Biochemist: Let's start with the surface this nanobody covers. The target is a cyclin N-terminal domain-containing protein from Tenebrionidae, the darkling beetles. Where does the binder sit?

Structural biologist: On a mostly helical face. Leu162, Leu216, Ala248, Ile251 and Ile254 offer greasy ground, and around them lie positive residues (Lys165, Arg220, Arg244, Lys255) and negative ones (Glu215, Asp226, Glu240). Everything we discuss, structures and effects alike, is a plausible prediction from a structural model, not a measurement.

Biochemist: Here are the chains, each numbered sequentially from its first residue, not by an antibody scheme.

Target: MCLENESDLLSHWFLDIGKKSNMYNEPMLGEKTVKFFKQICDTFEQNTHVFIMSVEVAENYLRTKKSKNEKIADPLLAAVTISFICHKCEGALESLKVKHIVDLLFQLSKKSYSARQVLGMEGDILITLNGIIQMTTVLDDMDVIIEKYMSESRLKGSIRPLCLKILEYVYFERKKWFQQLKEIYSQNKECMNVFQHLISSKFYVPVSVLITAIELTHYRHVLDVDTVLADVTKHTKIHEDHVRLFAAKIIEVIKC

Starting binder, our first parent sequence: QVQLQESGGGLVQAGGSLRLSCAASGRTSNIISMGWYRQAPGKERELVATILKIGEAFYADSVRGRFTIARDNAKNTVYLQMNSLNPEDTAVYYCNAGVWDLSTLRRTDYWGQGTQVTVSS

Structure prediction before any mutation:
């Protein structure tokens, strides 16, 4: 007989290696391109979720094109169109129109794009991805972790904006920290298997972001990082040093 | 490893303004936050404001709206602009720097010597 309580449900979540995320894949996008997606999102006042979706869609699109030996003839048109797709998926109150996209493309390139070109690119992206845009992201996993460990409402409301900002830096600097971690775990096949497990799990990135946020703020005087990490180890059987190592890499990249 | 030099304390009348500064020197590359705490006589040291290297600032409820923390990344210096001061703001103000220790994977805190702020009626 299964007992349904919060602890039992979360224990299953901590072991979940759900659908593979782009986090375990070799990064294709550099810092410059990822920051460009952030710029587009800021220009259109889009939230962090649209930013993350845009980066994930761009990674999937580029990876699929490479696997088919297909080139992206117009990377700028592709990038802005991906952001447009992700905006529409989010269902924002004020909808962007193709005209806004055409205007942005002109401002960025000084070339006149047509609505037909934007809609054609949209079609190519959707066909390339078999019509599949992943709507759930690591941000959803971040919210699970925040709810678990920051249940007091004053703490939860304060730390979430910082966690989202740190998560943006995790995306900006993904090539750097991914290569650094991969090198650390590259000693043998068993260590590489641990790395693949960690990066593909739902808990690893969100817990590491939360630990970083606590250590950066006065909330470290109220919430003990060692207590959080002991609980994560209880659920996952993963030694806390793996999380502390990634948090150290996150801190290293945000110091810049 | 990190040294903190405060300046700008003193005596001011209620309703007045004062600006504190704190310059960090030494091994400053691993500083992840800087801020201000204060301690009034007979009370525990309490947070006033903190600012992260990534730009986020946090304030105690008692100073929100009156105090502003800012940083100069090039100089590793943090400033606390204190406006609308009242006698309850009278305390020794301490600069704090949080430093990430890469060998232990933990935060270490460094403190200045403190600067007296006195607000007269």
């Amino acid at each position: 007989m299964c007992l349904e309580n919060e602890s039992d449900l979360l224990s299953h979540w901590f072991l979940d290696i759900g659908k593979k995320s782009n986090m375990y894949n070799e990064p294709m996008l550099g810092e410059k391109t990822v920051k460009f997606f952030k710029q587009i999102c800021d220009t259109f006042e889009q939230n962090t979720h649209v930013f993350i979706m845009s980066v994930e869609v761009a990674e999937n699109y580029l990876r699929t094109k490479k696997s088919k030996n297909e080139k992206i003839a117009d990377p700028l048109l592709a990038a802005v169109t991906i952001s447009f797709i992700c905006h529409k998926c989010e269902g924002a109150l004020e909808s962007l129109k193709v005209k806004h996209i055409v205007d942005l493309l002109f401002q960025l390139s000084k070339k006149s794009y047509s609505a037909r070109q934007v809609l054609g690119m949209e079609g190519d992206i959707l066909i390339t991805l078999n019509g599949i845009i992943q709507m759930t992201t690591v941000l959803d996993d971040m919210d699970v972790i925040i709810e678990k460990y920051m249940s007091e409402s004053r703490l939860k409301g304060s730390i979430r904006p910082l966690c989202l900002k740190i998560l943006e830096y995790v995306y900006f600097e993904r090539k750097k920290w991914f290569q650094q971690l991969k090198e650390i775990y590259s000693q043998n096949k068993e260590c590489m298997n641990v790395f693949q497990h960690l990066i593909s799990s739902k808990f690893y990135v969100p817990v590491s972001v939360l630990i970083t946020a606590i250590e950066l703020t006065h909330y470290r005087h109220v919430l003990d990082v060692d207590t959080v990490l002991a609980d994560v180890t209880k659920h996952t059987k993963i030694h806390e040093d793996h999380v502390r190592l990634f948090a150290a890499k996150i801190i290293e990249v945000i110091k810049c | 490893q990190v040294q903190l030099q405060e300046s700008g304390g003193g005596l001011v009348q209620a309703g007045g303004s004062l600006r504190l500064s704190c310059a960090a020197s030494g091994r400053t590359s691993n500083i992840i936050s800087m801020g201000w705490y204060r301690q009034a006589p007979g009370k525990e040291r309490e947070l006033v404001a903190t600012i992260l290297k990534i730009g986020e600032a946090f304030y105690a409820d008692s100073v929100r709206g009156r105090f502003t923390i800012a940083r100069d990344n090039a100089k590793n210096t943090v400033y606390l602009q204190m406006n609308s001061l009242n006698p309850e703001d009278t305390a020794v103000y301490y600069c704090n720097a949080g430093v990430w220790d890469l060998s232990t994977l933990r935060r270490t805190d460094y403190w200045g010597q403190g600067t007296q702020v006195t607000v007269s009626s």

Biochemist: The first candidate pairs Lys53Glu in CDR2 with Arg107Gln in CDR3. Lys53 lies against target Lys255. Arg107 hydrogen-bonds through its side chain to the backbone of Glu215 and also touches Arg220. Suppose both substitutions were introduced. What would happen to binding?

Structural biologist: It would probably weaken. The model finds no reliable placement for this variant, so there are no new contacts to read. Perhaps glutamine, shorter and uncharged, replaces arginine poorly beside Glu215, but the pair can't be separated. The parent sequence stays.

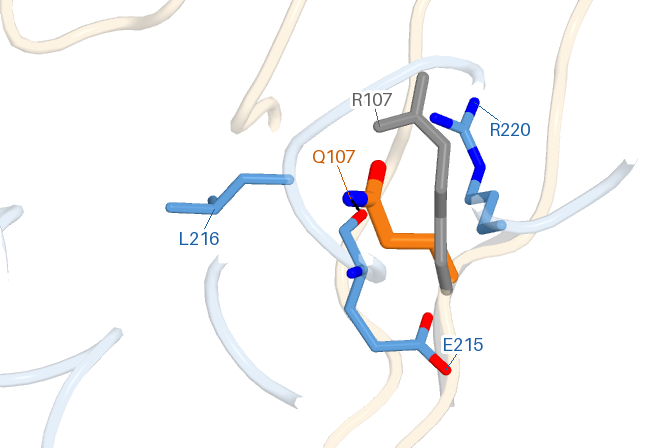
Arg107Gln near target residues Glu215, Leu216 and Arg220, with the old side chain gray, the new one orange and the target blue. In every panel, a dashed line is a polar contact in that particular model; a bond that most other predictions lack is treated as absent in the text.

Biochemist: Next is Ile32Lys in CDR1. Ile32 rests on target Leu216. Would you expect this substitution to loosen the binder's hold?

Structural biologist: Yes, the predicted loss is large. No dependable pose emerges. Ile32Lys is the only substitution here, so the effect belongs to it. A likely reason is that lysine puts a charge where a nonpolar side chain met nonpolar Leu216. The parent sequence is unchanged.

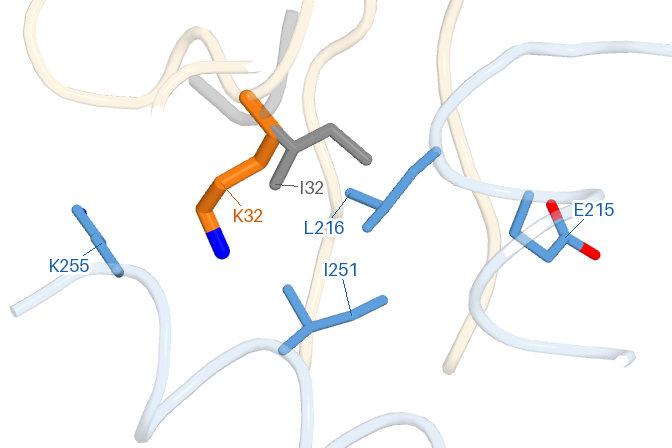
Ile32Lys near target residues Glu215, Leu216, Ile251 and Lys255.

Biochemist: Explain what Ile54Val does, then. Ile54, in CDR2, sits against target Lys165, Tyr169 and Ile254.

Structural biologist: It is predicted to impair binding, though not drastically. The modelled pose can't be trusted, so the new contacts stay unknown. Valine is still nonpolar but smaller, and may fill this spot less well. We keep the parent sequence.

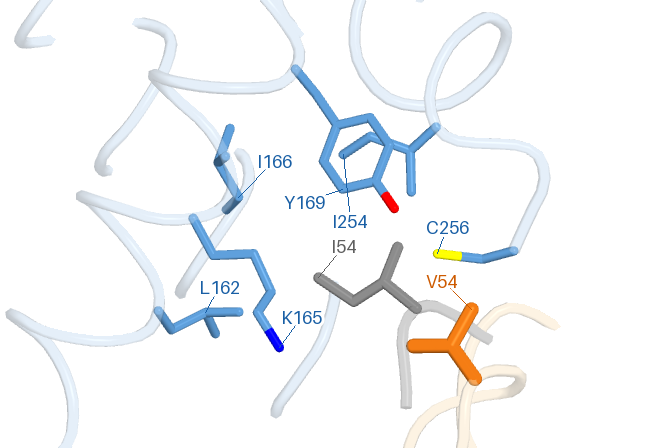
Ile54Val near target residues Leu162, Lys165, Ile166, Tyr169, Ile254 and Cys256.

Biochemist: Now Phe58Leu in CDR2 together with Arg106Met in CDR3. Phe58 covers target Leu162 and Thr217, while Arg106 forms a salt bridge with Asp226, despite having Arg244 close by. Does the binder bind better with both?

Structural biologist: No, much worse, by prediction. Again the model can't place the variant with confidence. Methionine has no charge to offer Asp226, which may contribute, but leucine's share can't be told apart. The parent sequence stands.

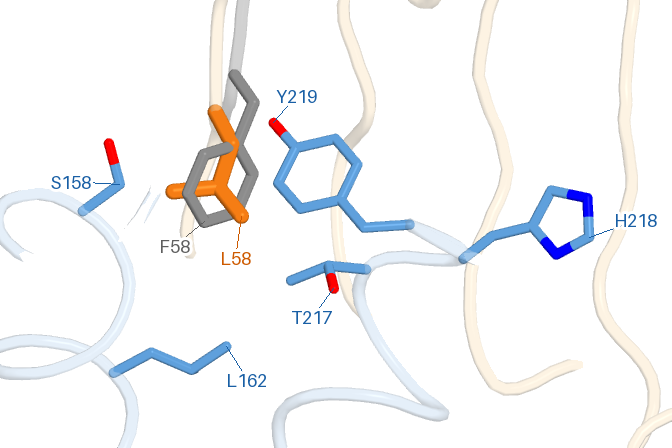
Phe58Leu near target residues Ser158, Leu162, Thr217, His218 and Tyr219.

Biochemist: Another pair: Lys53Val in CDR2 and Leu105His in CDR3. Lys53 touches target Lys255, and Leu105 touches Arg244. Suppose both were introduced. What then?

Structural biologist: Binding would likely improve, and by a wide margin. Val53 still lies against Lys255. His105 makes a backbone hydrogen bond to Arg244 and also touches Leu245 and Ala248. Nearby, Leu52 gains Thr217, and Ile54 gains Leu162 and Ile166. The broader contact probably helps, though neither substitution can claim the credit yet. Both are carried forward in a new parent sequence.

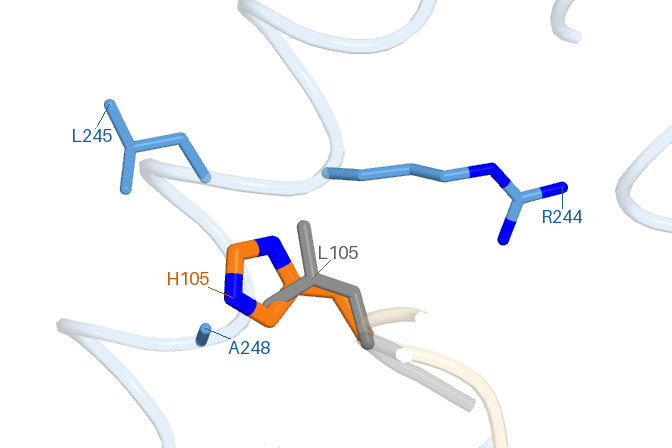
Leu105His near target residues Arg244, Leu245 and Ala248.

Biochemist: On that parent, take Glu56Asp and Ala57Lys, both in CDR2. Glu56 forms a salt bridge with target Lys165 and lies against it. Ala57 has no steady contact. Would you expect the pair to loosen the hold?

Structural biologist: No, the hold is predicted to tighten. Asp56 keeps the salt bridge but not the wider contact with Lys165, and Lys57 still touches nothing steadily. Val53 gains Ile254, while Ile54 loses Leu162. These small shifts don't clearly explain the gain. Both substitutions join the parent sequence.

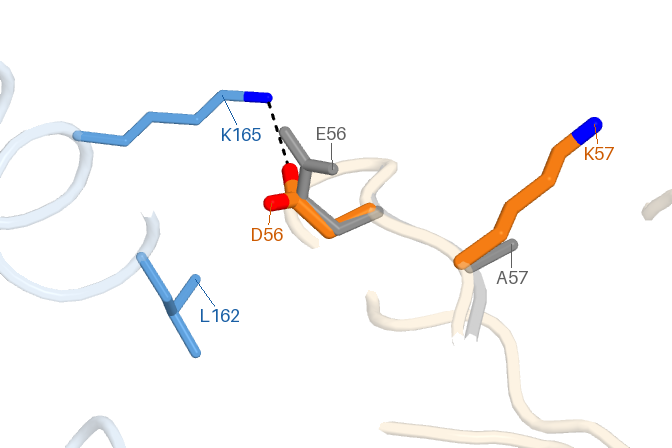
Glu56Asp and Ala57Lys near target residues Leu162 and Lys165.

Biochemist: Explain what Asp56Pro with Arg106Pro does. Asp56 holds its salt bridge to Lys165, and Arg106 now pairs with both Asp226 and Glu240 while lying against Arg244.

Structural biologist: Together they are expected to impair binding severely, and no credible pose results. Proline has no charge, so neither position could keep its salt bridge. The two losses can't be weighed separately. The parent sequence remains.

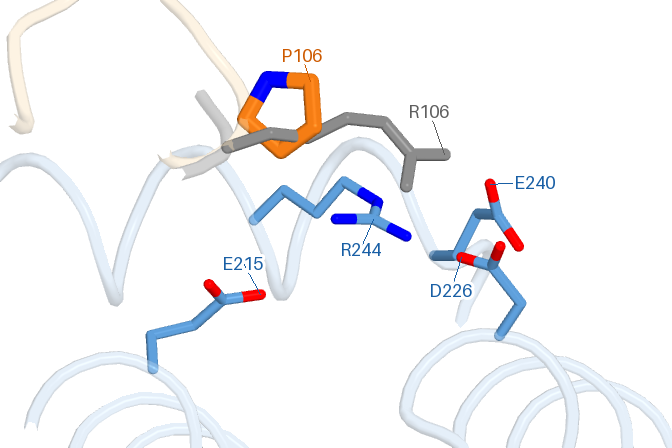
Arg106Pro near target residues Glu215, Asp226, Glu240 and Arg244.

Biochemist: What about Arg106Tyr alone, at that same CDR3 position, with its links to Asp226 and Glu240? Does the binder bind better?

Structural biologist: No, far worse, the model suggests. Tyr106 hydrogen-bonds to Arg244 and lies against it, but both salt bridges are gone. With nothing else changed, the likely reason is the missing positive charge opposite two acidic residues. The parent sequence is kept.

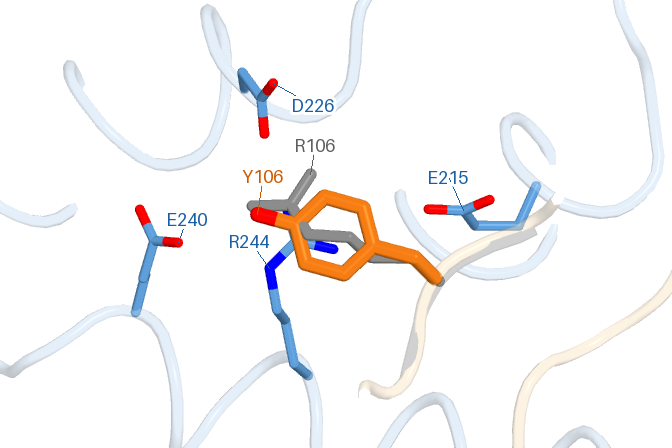
Arg106Tyr near target residues Glu215, Asp226, Glu240 and Arg244.

Biochemist: Suppose Leu52Glu in CDR2 came with Arg107Lys in CDR3. Leu52 covers Leu162, Leu216 and Thr217. The Arg107 side chain hydrogen-bonds to the backbone of Glu215 and Leu216, and touches Arg220.

Structural biologist: Binding would probably weaken greatly. Glu52 keeps only Leu216. Lys107 still reaches the backbone of Glu215, and now Thr217, but leaves Arg220. Tyr37 also loses its hydrogen bond to His221. A charged glutamate likely suits the greasy patch poorly, though lysine may share the blame. The parent sequence holds.

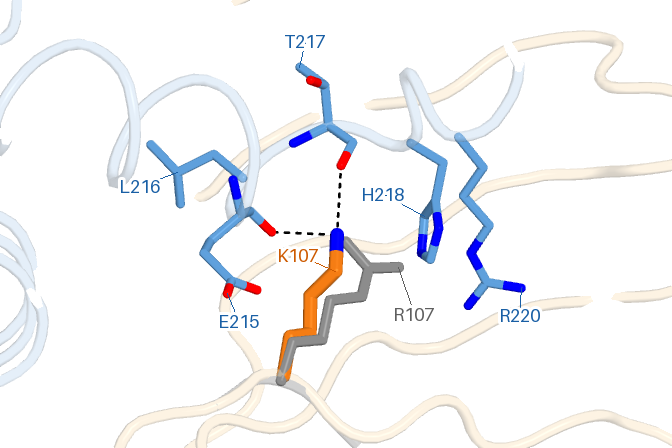
Arg107Lys near target residues Glu215, Leu216, Thr217, His218 and Arg220.

Biochemist: Would Ile54Glu in CDR2 plus Asp109Tyr in CDR3 loosen the hold? Ile54 lies against Lys165, Tyr169 and Ile254, with a backbone hydrogen bond to Lys165. Asp109 forms a salt bridge with Arg220.

Structural biologist: Yes, by a large predicted margin, and without a pose worth reading. Glutamate would set a charge beside Ile254, and tyrosine can't replace aspartate's charge opposite Arg220. Either could matter. The parent sequence is unaltered.

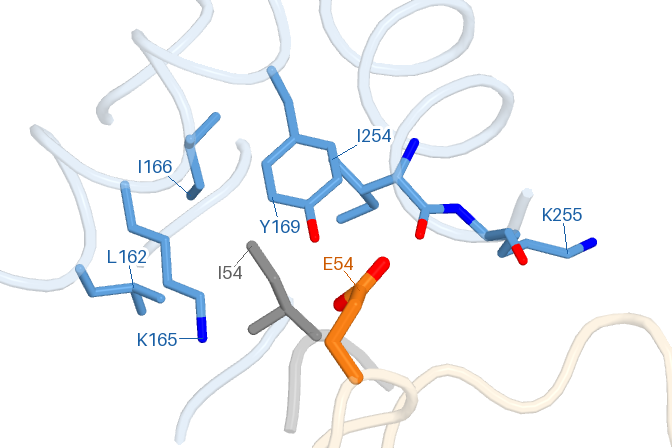
Ile54Glu, laid onto the earlier design's pose, near target residues Leu162, Lys165, Ile166, Tyr169, Ile254 and Lys255.

Biochemist: Explain what Val53Lys does, returning CDR2 position 53 to its original residue. Val53 sits on Ile254 and Lys255.

Structural biologist: It is predicted to impair binding badly. Lys53 only grazes Ile254 and Cys256. Ser29 loses its backbone hydrogen bond to Lys255, and Tyr37 loses its bond to His221. A charged side chain probably suits Ile254 less than valine does. This single change shows that Val53 matters in this parent sequence, which we retain.

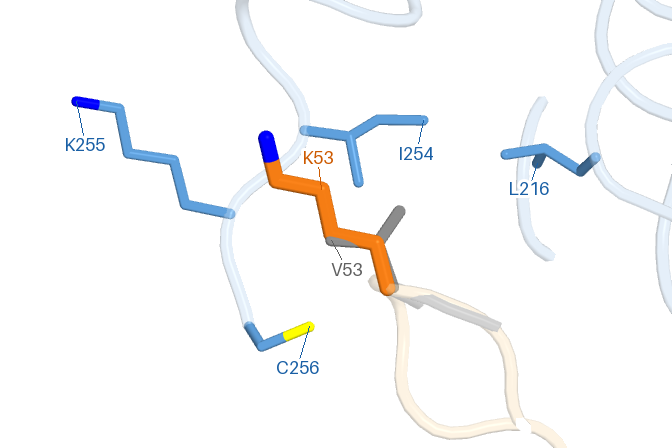
Val53Lys near target residues Leu216, Ile254, Lys255 and Cys256.

Biochemist: Phe58Leu returns, now with Thr104Asn in CDR3. Phe58 touches Thr217, His218 and Tyr219, and Thr104 only brushes Arg244. Is binding better with these?

Structural biologist: No, worse, according to the model. Leu58 keeps Thr217 alone, and Asn104 still just brushes Arg244. Leu47 loses His218, and Tyr37 its hydrogen bond to His221. Leucine, smaller and not aromatic, likely covers less surface, though asparagine's part isn't isolated. The parent sequence stays.

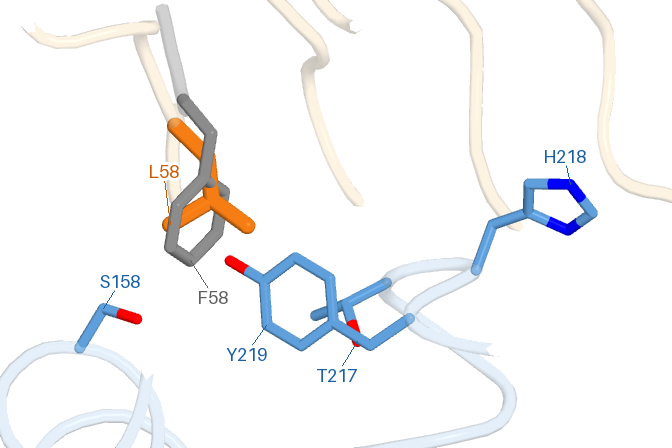
Phe58Leu near target residues Ser158, Thr217, His218 and Tyr219.

Biochemist: Suppose Trp100Gly and Arg106Lys, both in CDR3, were introduced. Trp100 covers Glu215, Ala248 and Ile251, and Arg106 pairs with Asp226 and Glu240.

Structural biologist: Binding would probably weaken a great deal, with no trustworthy pose. Glycine has no side chain to cover that surface, which may be the main cost. Lysine keeps the positive charge, but its own effect is hidden. The parent sequence doesn't change.

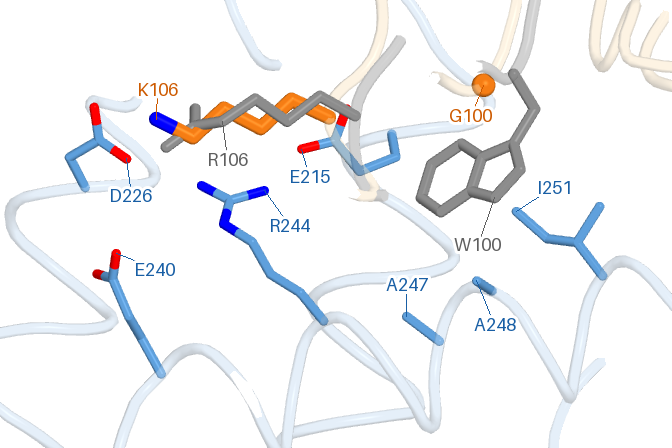
Trp100Gly and Arg106Lys near target residues Glu215, Asp226, Glu240, Arg244, Ala247, Ala248 and Ile251.

Biochemist: And Leu102Asp in CDR3? Leu102 has no steady contact with the target. Would you expect it to loosen the hold?

Structural biologist: No, the model expects a tighter one. Asp102 makes no steady contact either, so the contacts don't explain the gain. The substitution enters the parent sequence.

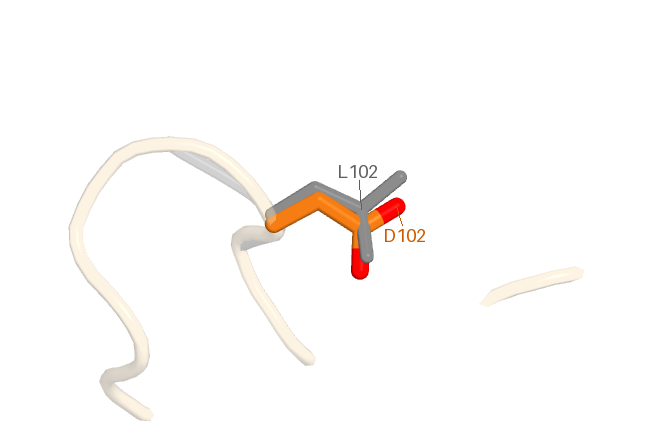
Leu102Asp, with no target residue close enough to be drawn.

Biochemist: Where does that leave us?

Structural biologist: With the best design overall, predicted to bind far better than the start. It carries Lys53Val, Glu56Asp, Ala57Lys, Leu102Asp and Leu105His.

Final binder: QVQLQESGGGLVQAGGSLRLSCAASGRTSNIISMGWYRQAPGKERELVATILVIGDKFYADSVRGRFTIARDNAKNTVYLQMNSLNPEDTAVYYCNAGVWDDSTHRRTDYWGQGTQVTVSS

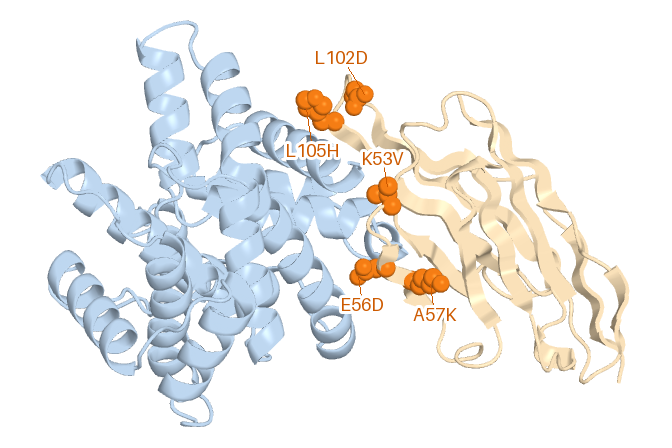
The whole final complex, with the target pale blue, the binder pale orange and the side chains that differ from the start shown as orange spheres.

Biochemist: So what does this target want from a binder?

Structural biologist: The predictions favor a nonpolar core ringed by matched charges. Ile32 should stay nonpolar against Leu216, and Ile54 should keep its full size. Position 53 favors valine over lysine beside Ile254. Leu52, Phe58 and Trp100 also appear to want large nonpolar side chains, though each was changed only alongside something else.

Biochemist: And the charges?

Structural biologist: Arg106 is the clearest: it faces Asp226 and Glu240, and tyrosine alone costs a lot. An acid at 56 suits Lys165, and Asp109 suits Arg220. Arg107 seems worth keeping near Glu215. Evidence for those three comes from paired changes, as does the case for His105. Asp102 is favored for reasons the contacts don't show. What the predictions advise against is charge within the nonpolar core, trimming its side chains, or removing the charge at 106.